# Designing a nanobody against a GntR family regulator

A tyrosine on a helix of the target, a GntR family transcriptional regulator from Traorella, was the landmark of this site, with the starting nanobody's CDR1 and CDR3 loops both resting against it. All structures and binding outcomes described here came from computation, not from experiment.

Target sequence: MFVIQTKDDTPVYIQLQHQVLDYIALGILRKDDQLPSVRTLSKELGINPNTVAKAYSNLEMQGYVYTVPAKGVFVKSENVTDLVYEHKLEELKTKMADCKNVGIKKEKILEVVNKVYKEDDGYAKG

Starting nanobody: QVQLQESGGGLVQAGSSLRLACAATGSDFKFYRMGWYRQAPGKQRGMVAIINPNDITNYADSVKGRFTISRDNAKNTVYLQMNSLKPEDTATYYCHAKLVARPPRSGENSRYWGQGTQVTVSS

Predicted starting complex, target first:
Amino acid sequence: MFVIQTKDDTPVYIQLQHQVLDYIALGILRKDDQLPSVRTLSKELGINPNTVAKAYSNLEMQGYVYTVPAKGVFVKSENVTDLVYEHKLEELKTKMADCKNVGIKKEKILEVVNKVYKEDDGYAKG
Amino acid sequence: QVQLQESGGGLVQAGSSLRLACAATGSDFKFYRMGWYRQAPGKQRGMVAIINPNDITNYADSVKGRFTISRDNAKNTVYLQMNSLKPEDTATYYCHAKLVARPPRSGENSRYWGQGTQVTVSS
Repeated sequence: MFVIQTKDDTPVYIQLQHQVLDYIALGILRKDDQLPSVRTLSKELGINPNTVAKAYSNLEMQGYVYTVPAKGVFVKSENVTDLVYEHKLEELKTKMADCKNVGIKKEKILEVVNKVYKEDDGYAKG
Repeated sequence: QVQLQESGGGLVQAGSSLRLACAATGSDFKFYRMGWYRQAPGKQRGMVAIINPNDITNYADSVKGRFTISRDNAKNTVYLQMNSLKPEDTATYYCHAKLVARPPRSGENSRYWGQGTQVTVSS
């Protein structure tokens, strides 16, 4: 289910968090679904259990999952998909503000938006 | 590794319906955006319909209201219901899979194409 990219500069616990958020947004993980145990996931990925535990703790602090003692970690029961969408849009807003602050014009930003949506969703070539 | 096999194409009269199916093998189907693309002779391959893992769909303007994409994750299959077919719908229809929910593993492709199925609509 989860994949770690060792060539990626992104820390492993952040990679795990991103994948959990994407699974929530895409309906692969639904409310009250149980995440793999820390032990099971660390064994599957060949990574330190503390790395998995850190990812799960951060997801809980951010409001995406909850812990039931002795039972495990579960996807939050309410508003979790909306929280993921909101998070992604806030990250986009931050990047766009960075671009604006160095003088990139609105028209250039719109060109990038068009390219992204045309490359991924409507104009794949065989 | 993913293999895609289309079926359901054929020769029909204008106004008729067809249902295409695309079966996926050797895949985590639920992680993929599935789609149907078509190519008529002398034309570029263009998007017809796509369906995301969360069932959100998008359609080309030329097929909206006539075509419906759906997916069955239990059967690893995507369908295209084509109603009110027109001669301009004549094309080879290709199934497409794009890995969107997770990063690809080392050596894993993120995109796959079927071999296509012919749909011919006569007037």

Numbering runs sequentially along each chain and follows no antibody scheme. The tyrosine, target Tyr23, formed a hydrophobic patch with Leu26 and Ile28. The binder's CDR3 also reached target Val3 and Gln5 near the N-terminus, Gln19 on the helix, and Asp120 in an acidic stretch near the C-terminus. Each variant was built on the best design so far, called the baseline, and compared with it.

Variant 1. Asn54Thr, in CDR2, was predicted to be severely damaging. The asparagine had hydrogen-bonded to the backbone of target Ala25 and lain against Leu26, with which it also shared a main-chain hydrogen bond. With threonine, the complex could not be modelled reliably. Its shorter, branched side chain may have been unable to reach Ala25.

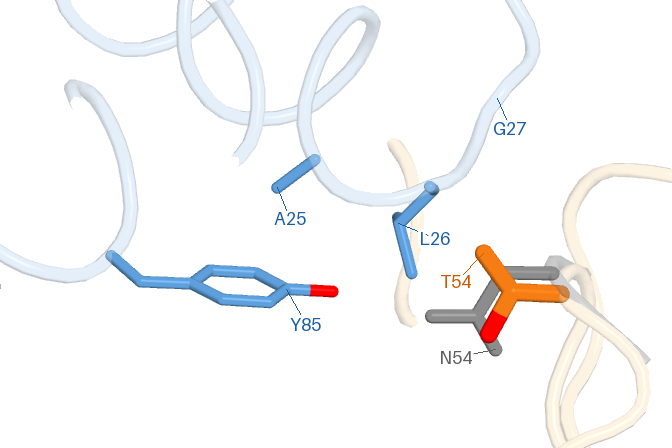
Asn54Thr, with the old side chain in gray, the new one in orange, and target Ala25, Leu26, Gly27 and Tyr85 in blue. Each close-up shows one of several predicted models, with close polar atoms joined by dashes; some don't hold up in repeat predictions, and the text doesn't count them.

Variant 2. With Pro53Leu, next door in CDR2, the modelled interface deteriorated sharply. Proline had rested on target Leu26. Leucine kept that contact and reached Ile28, while binder Ile50 gained contact with target Asp120. These contacts did not explain the result, but proline's rigid ring may have been holding the loop in shape.

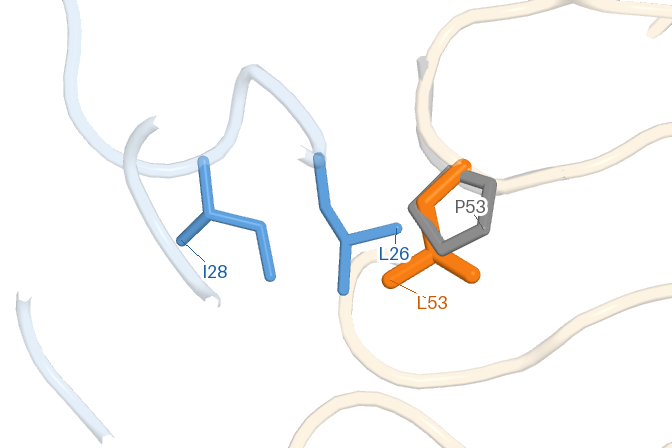
Pro53Leu beside target Leu26 and Ile28.

Variant 3. The CDR3 replacement Arg102Tyr gave a design predicted to bind far more weakly. Arginine had leaned on target Tyr23, whereas the new tyrosine met Met1. The nanobody shifted, and its Lys98 lost a salt bridge to target Asp120. A stiff ring probably could not lie where the flexible arginine had.

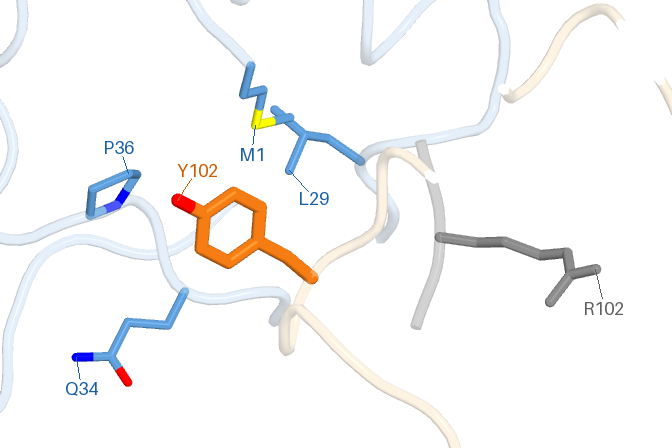
Arg102Tyr near target Met1, Leu29, Gln34 and Pro36, with the old binder superimposed on the new pose.

Variant 4. Asn54Ser, in CDR2, was predicted to do heavy damage. As with threonine, no trustworthy placement emerged, so the new contacts were unknown. Both results suggested that a small hydroxyl side chain could not stand in for the amide that reached the backbone of target Ala25.

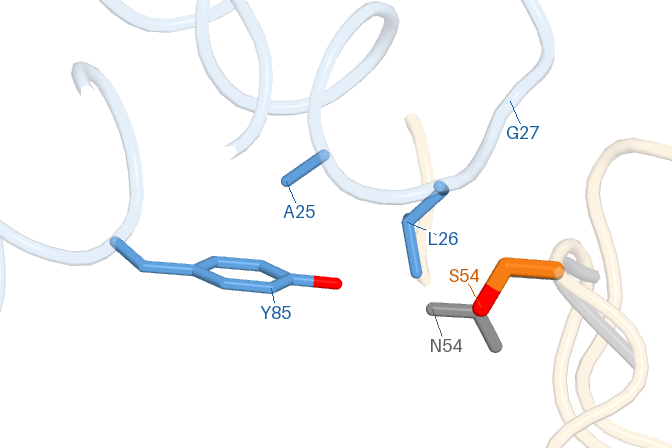
Asn54Ser near target Ala25, Leu26, Gly27 and Tyr85, with the variant superimposed on the earlier pose.

Variant 5. Arg33Lys, in CDR1, was predicted to be advantageous. Arginine had only grazed target Asp120, but lysine formed a salt bridge with it. Binder Ile50 also settled against that aspartate, although binder Lys98 lost its own bridge there. Since both residues are positive, the benefit probably came from how lysine's compact charged tip fitted. This variant became the baseline.

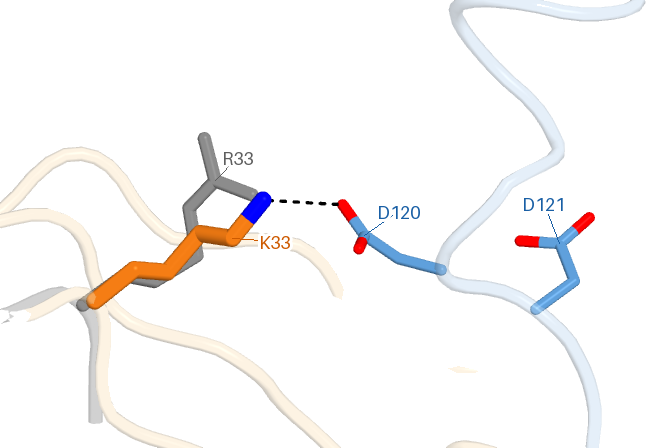
Arg33Lys beside target Asp120 and Asp121.

Variant 6. Phe31Tyr, also in CDR1, was predicted to be tolerated, with no real change. Either ring lay against target Tyr23 and Ile28, and the added hydroxyl made no new hydrogen bond to the target. The aromatic surface therefore seemed to be what this patch used. The baseline kept phenylalanine.

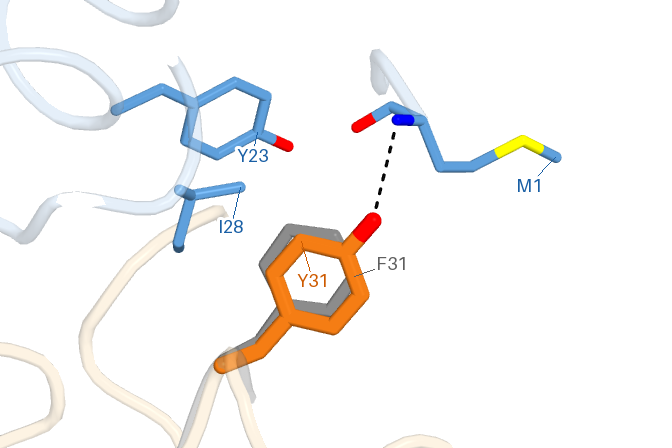
Phe31Tyr among target Met1, Tyr23 and Ile28.

Variant 7. After Arg105Val in CDR3, the modelled interface deteriorated. Both side chains touched target Val3, so the contacts alone offered no explanation. Arginine's length or charge may have mattered more than pairing one hydrophobic residue with another.

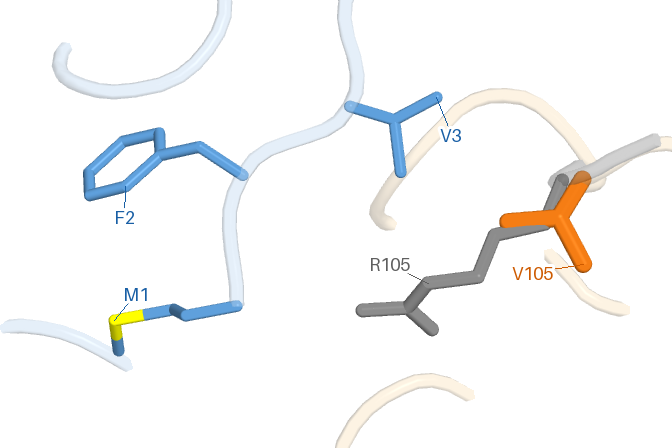
Arg105Val beside target Met1, Phe2 and Val3.

Variant 8. Ala101Arg, in CDR3, was predicted to weaken binding greatly. Alanine's methyl group had sat against target Tyr23, and the variant yielded no dependable model of the complex. A plausible reading was that this spot had no room for a long, charged side chain.

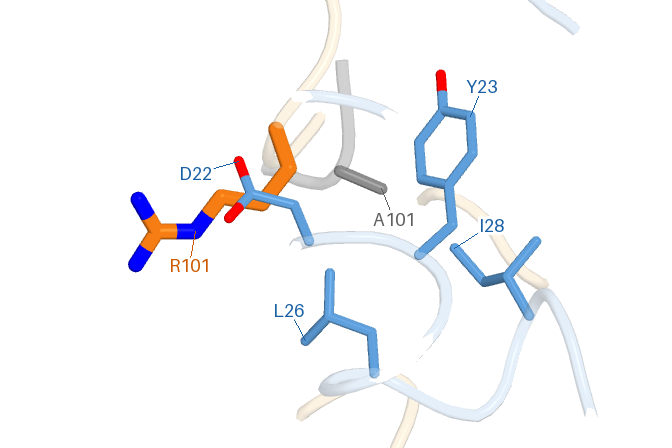
Ala101Arg with target Asp22, Tyr23, Leu26 and Ile28.

Variant 9. The design carrying Pro103Ser in CDR3 was predicted to bind more weakly. Proline had touched target Gln5 and Gln19, while serine retained only Gln5. Removing the ring probably cost both packing surface and loop stiffness.

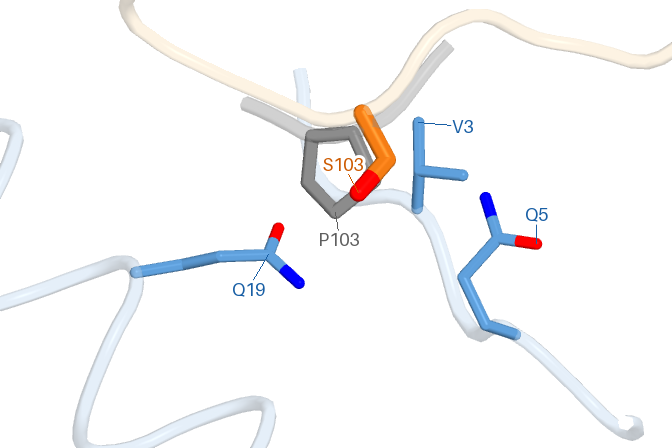
Pro103Ser near target Val3, Gln5 and Gln19.

Variant 10. Pro103Leu, at the same position, was predicted to be severely damaging. Leucine preserved the contacts with target Gln5 and Gln19 and added Val3, and binder Tyr37 came against target Asp120. The wider contact did not account for the decline, which hinted that proline's restraint on the backbone mattered more.

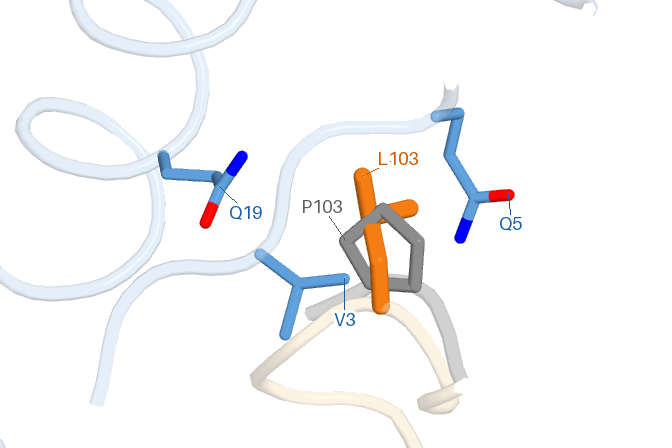
Pro103Leu near target Val3, Gln5 and Gln19.

Variant 11. With Ile50Leu in CDR2, the modelled interface improved. Both isomers lay against target Asp120, but binder Lys98 now regained its salt bridge to that residue. Moving the side-chain branch one carbon outward may have let the aspartate sit within reach of binder Lys33 and Lys98 together. The replacement joined Arg33Lys in the baseline.

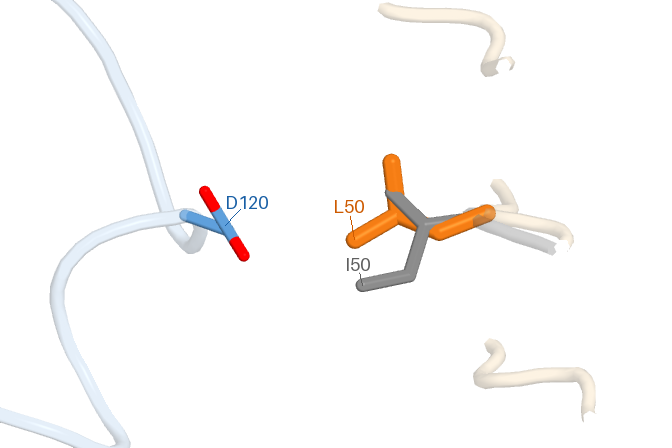
Ile50Leu beside target Asp120.

Variant 12. Pro103Trp, in CDR3, was predicted to be damaging. Tryptophan kept target Gln5 and reached Val3 and Asp8, but it gave up Gln19, and binder Arg102 lost a contact with target Val3. Small polar, aliphatic and aromatic replacements had now all fallen short, consistent with a role for proline in shaping the loop.

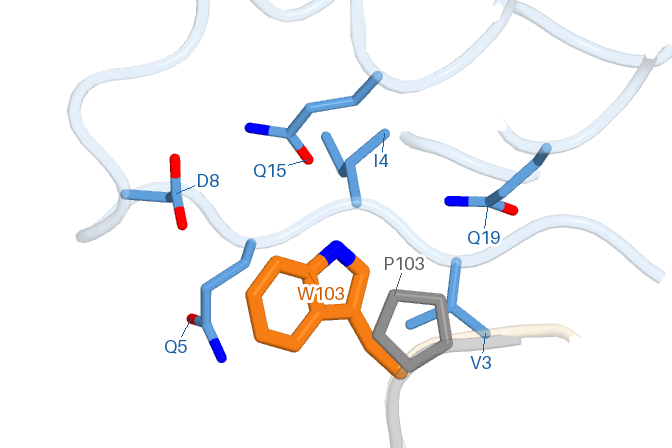
Pro103Trp among target Val3, Ile4, Gln5, Asp8, Gln15 and Gln19.

Variant 13. Lys98Arg, near the start of CDR3, left the modelled interface about as good as before. The baseline lysine formed salt bridges with target Glu119 and Asp120, and arginine did likewise. Positive charge appeared to count for more than exact shape here, and lysine stayed.

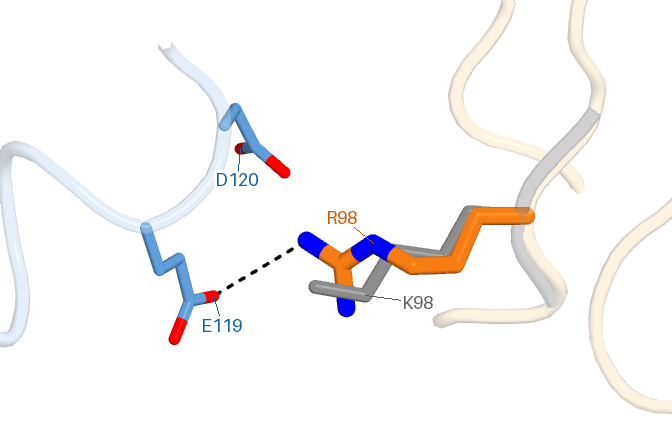
Lys98Arg beside target Glu119 and Asp120.

Variant 14. Arg111Met, late in CDR3, was predicted to be tolerated without a clear gain. Arginine had hydrogen-bonded to target Tyr123, and methionine nestled against that residue instead. Either the packing compensated for the lost bond or neither contributed much. The baseline retained arginine.

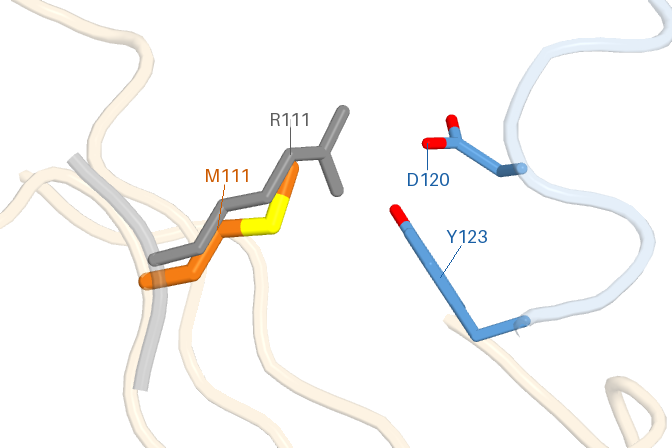
Arg111Met near target Asp120 and Tyr123.

Variant 15. With Arg105Phe in CDR3, the nanobody was predicted to bind more weakly. Arginine's contact with target Val3 gave way to a glancing one with Asp22. Binder Phe31 gained contact with target Met1, and binder Arg102 hydrogen-bonded to that residue's backbone, but binder Lys98 lost its salt bridges to target Glu119 and Asp120. As with valine, a hydrophobic group seemed a poor substitute for a long, charged one.

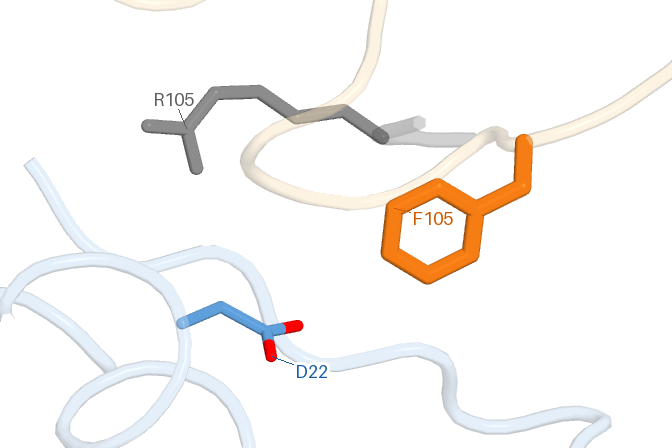
Arg105Phe near target Asp22, with the old binder superimposed on the new pose.

The best design overall was variant 11, which carried Arg33Lys and Ile50Leu. Its interface was modelled with confidence, and it was predicted to bind more tightly than the starting nanobody.

Final nanobody: QVQLQESGGGLVQAGSSLRLACAATGSDFKFYKMGWYRQAPGKQRGMVALINPNDITNYADSVKGRFTISRDNAKNTVYLQMNSLKPEDTATYYCHAKLVARPPRSGENSRYWGQGTQVTVSS

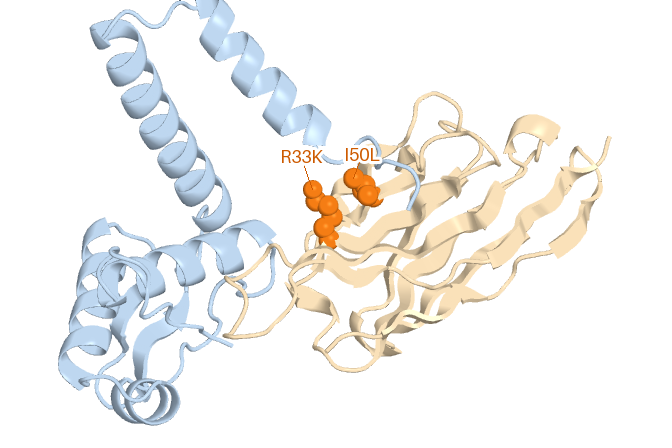
The whole final complex, with the target in pale blue, the binder in pale orange, and the side chains from Arg33Lys and Ile50Leu as orange spheres.

Both predicted gains arose around target Asp120. There the predictions favored lysine over arginine at binder position 33 and leucine over isoleucine at 50, while accepting either lysine or arginine at 98. Against target Tyr123, binder position 111 took arginine or methionine. The binder's framework residues Tyr37, Arg45, Met47 and Trp113 also met this C-terminal stretch in the final model, but their importance went untested.

At the target's hydrophobic patch, the predictions favored an aromatic ring at binder position 31, a small alanine at 101 and a flexible arginine at 102, all against target Tyr23. Beside target Ala25 and Leu26, they favored the binder's rigid Pro53 and hydrogen-bonding Asn54. Toward the target's N-terminus, they favored proline at binder position 103 and arginine at 105. They argued against replacing either proline, shortening Asn54, putting a long charged residue at 101, or trading Arg102 or Arg105 for an aromatic or hydrophobic group, even when the replacement brought new contacts.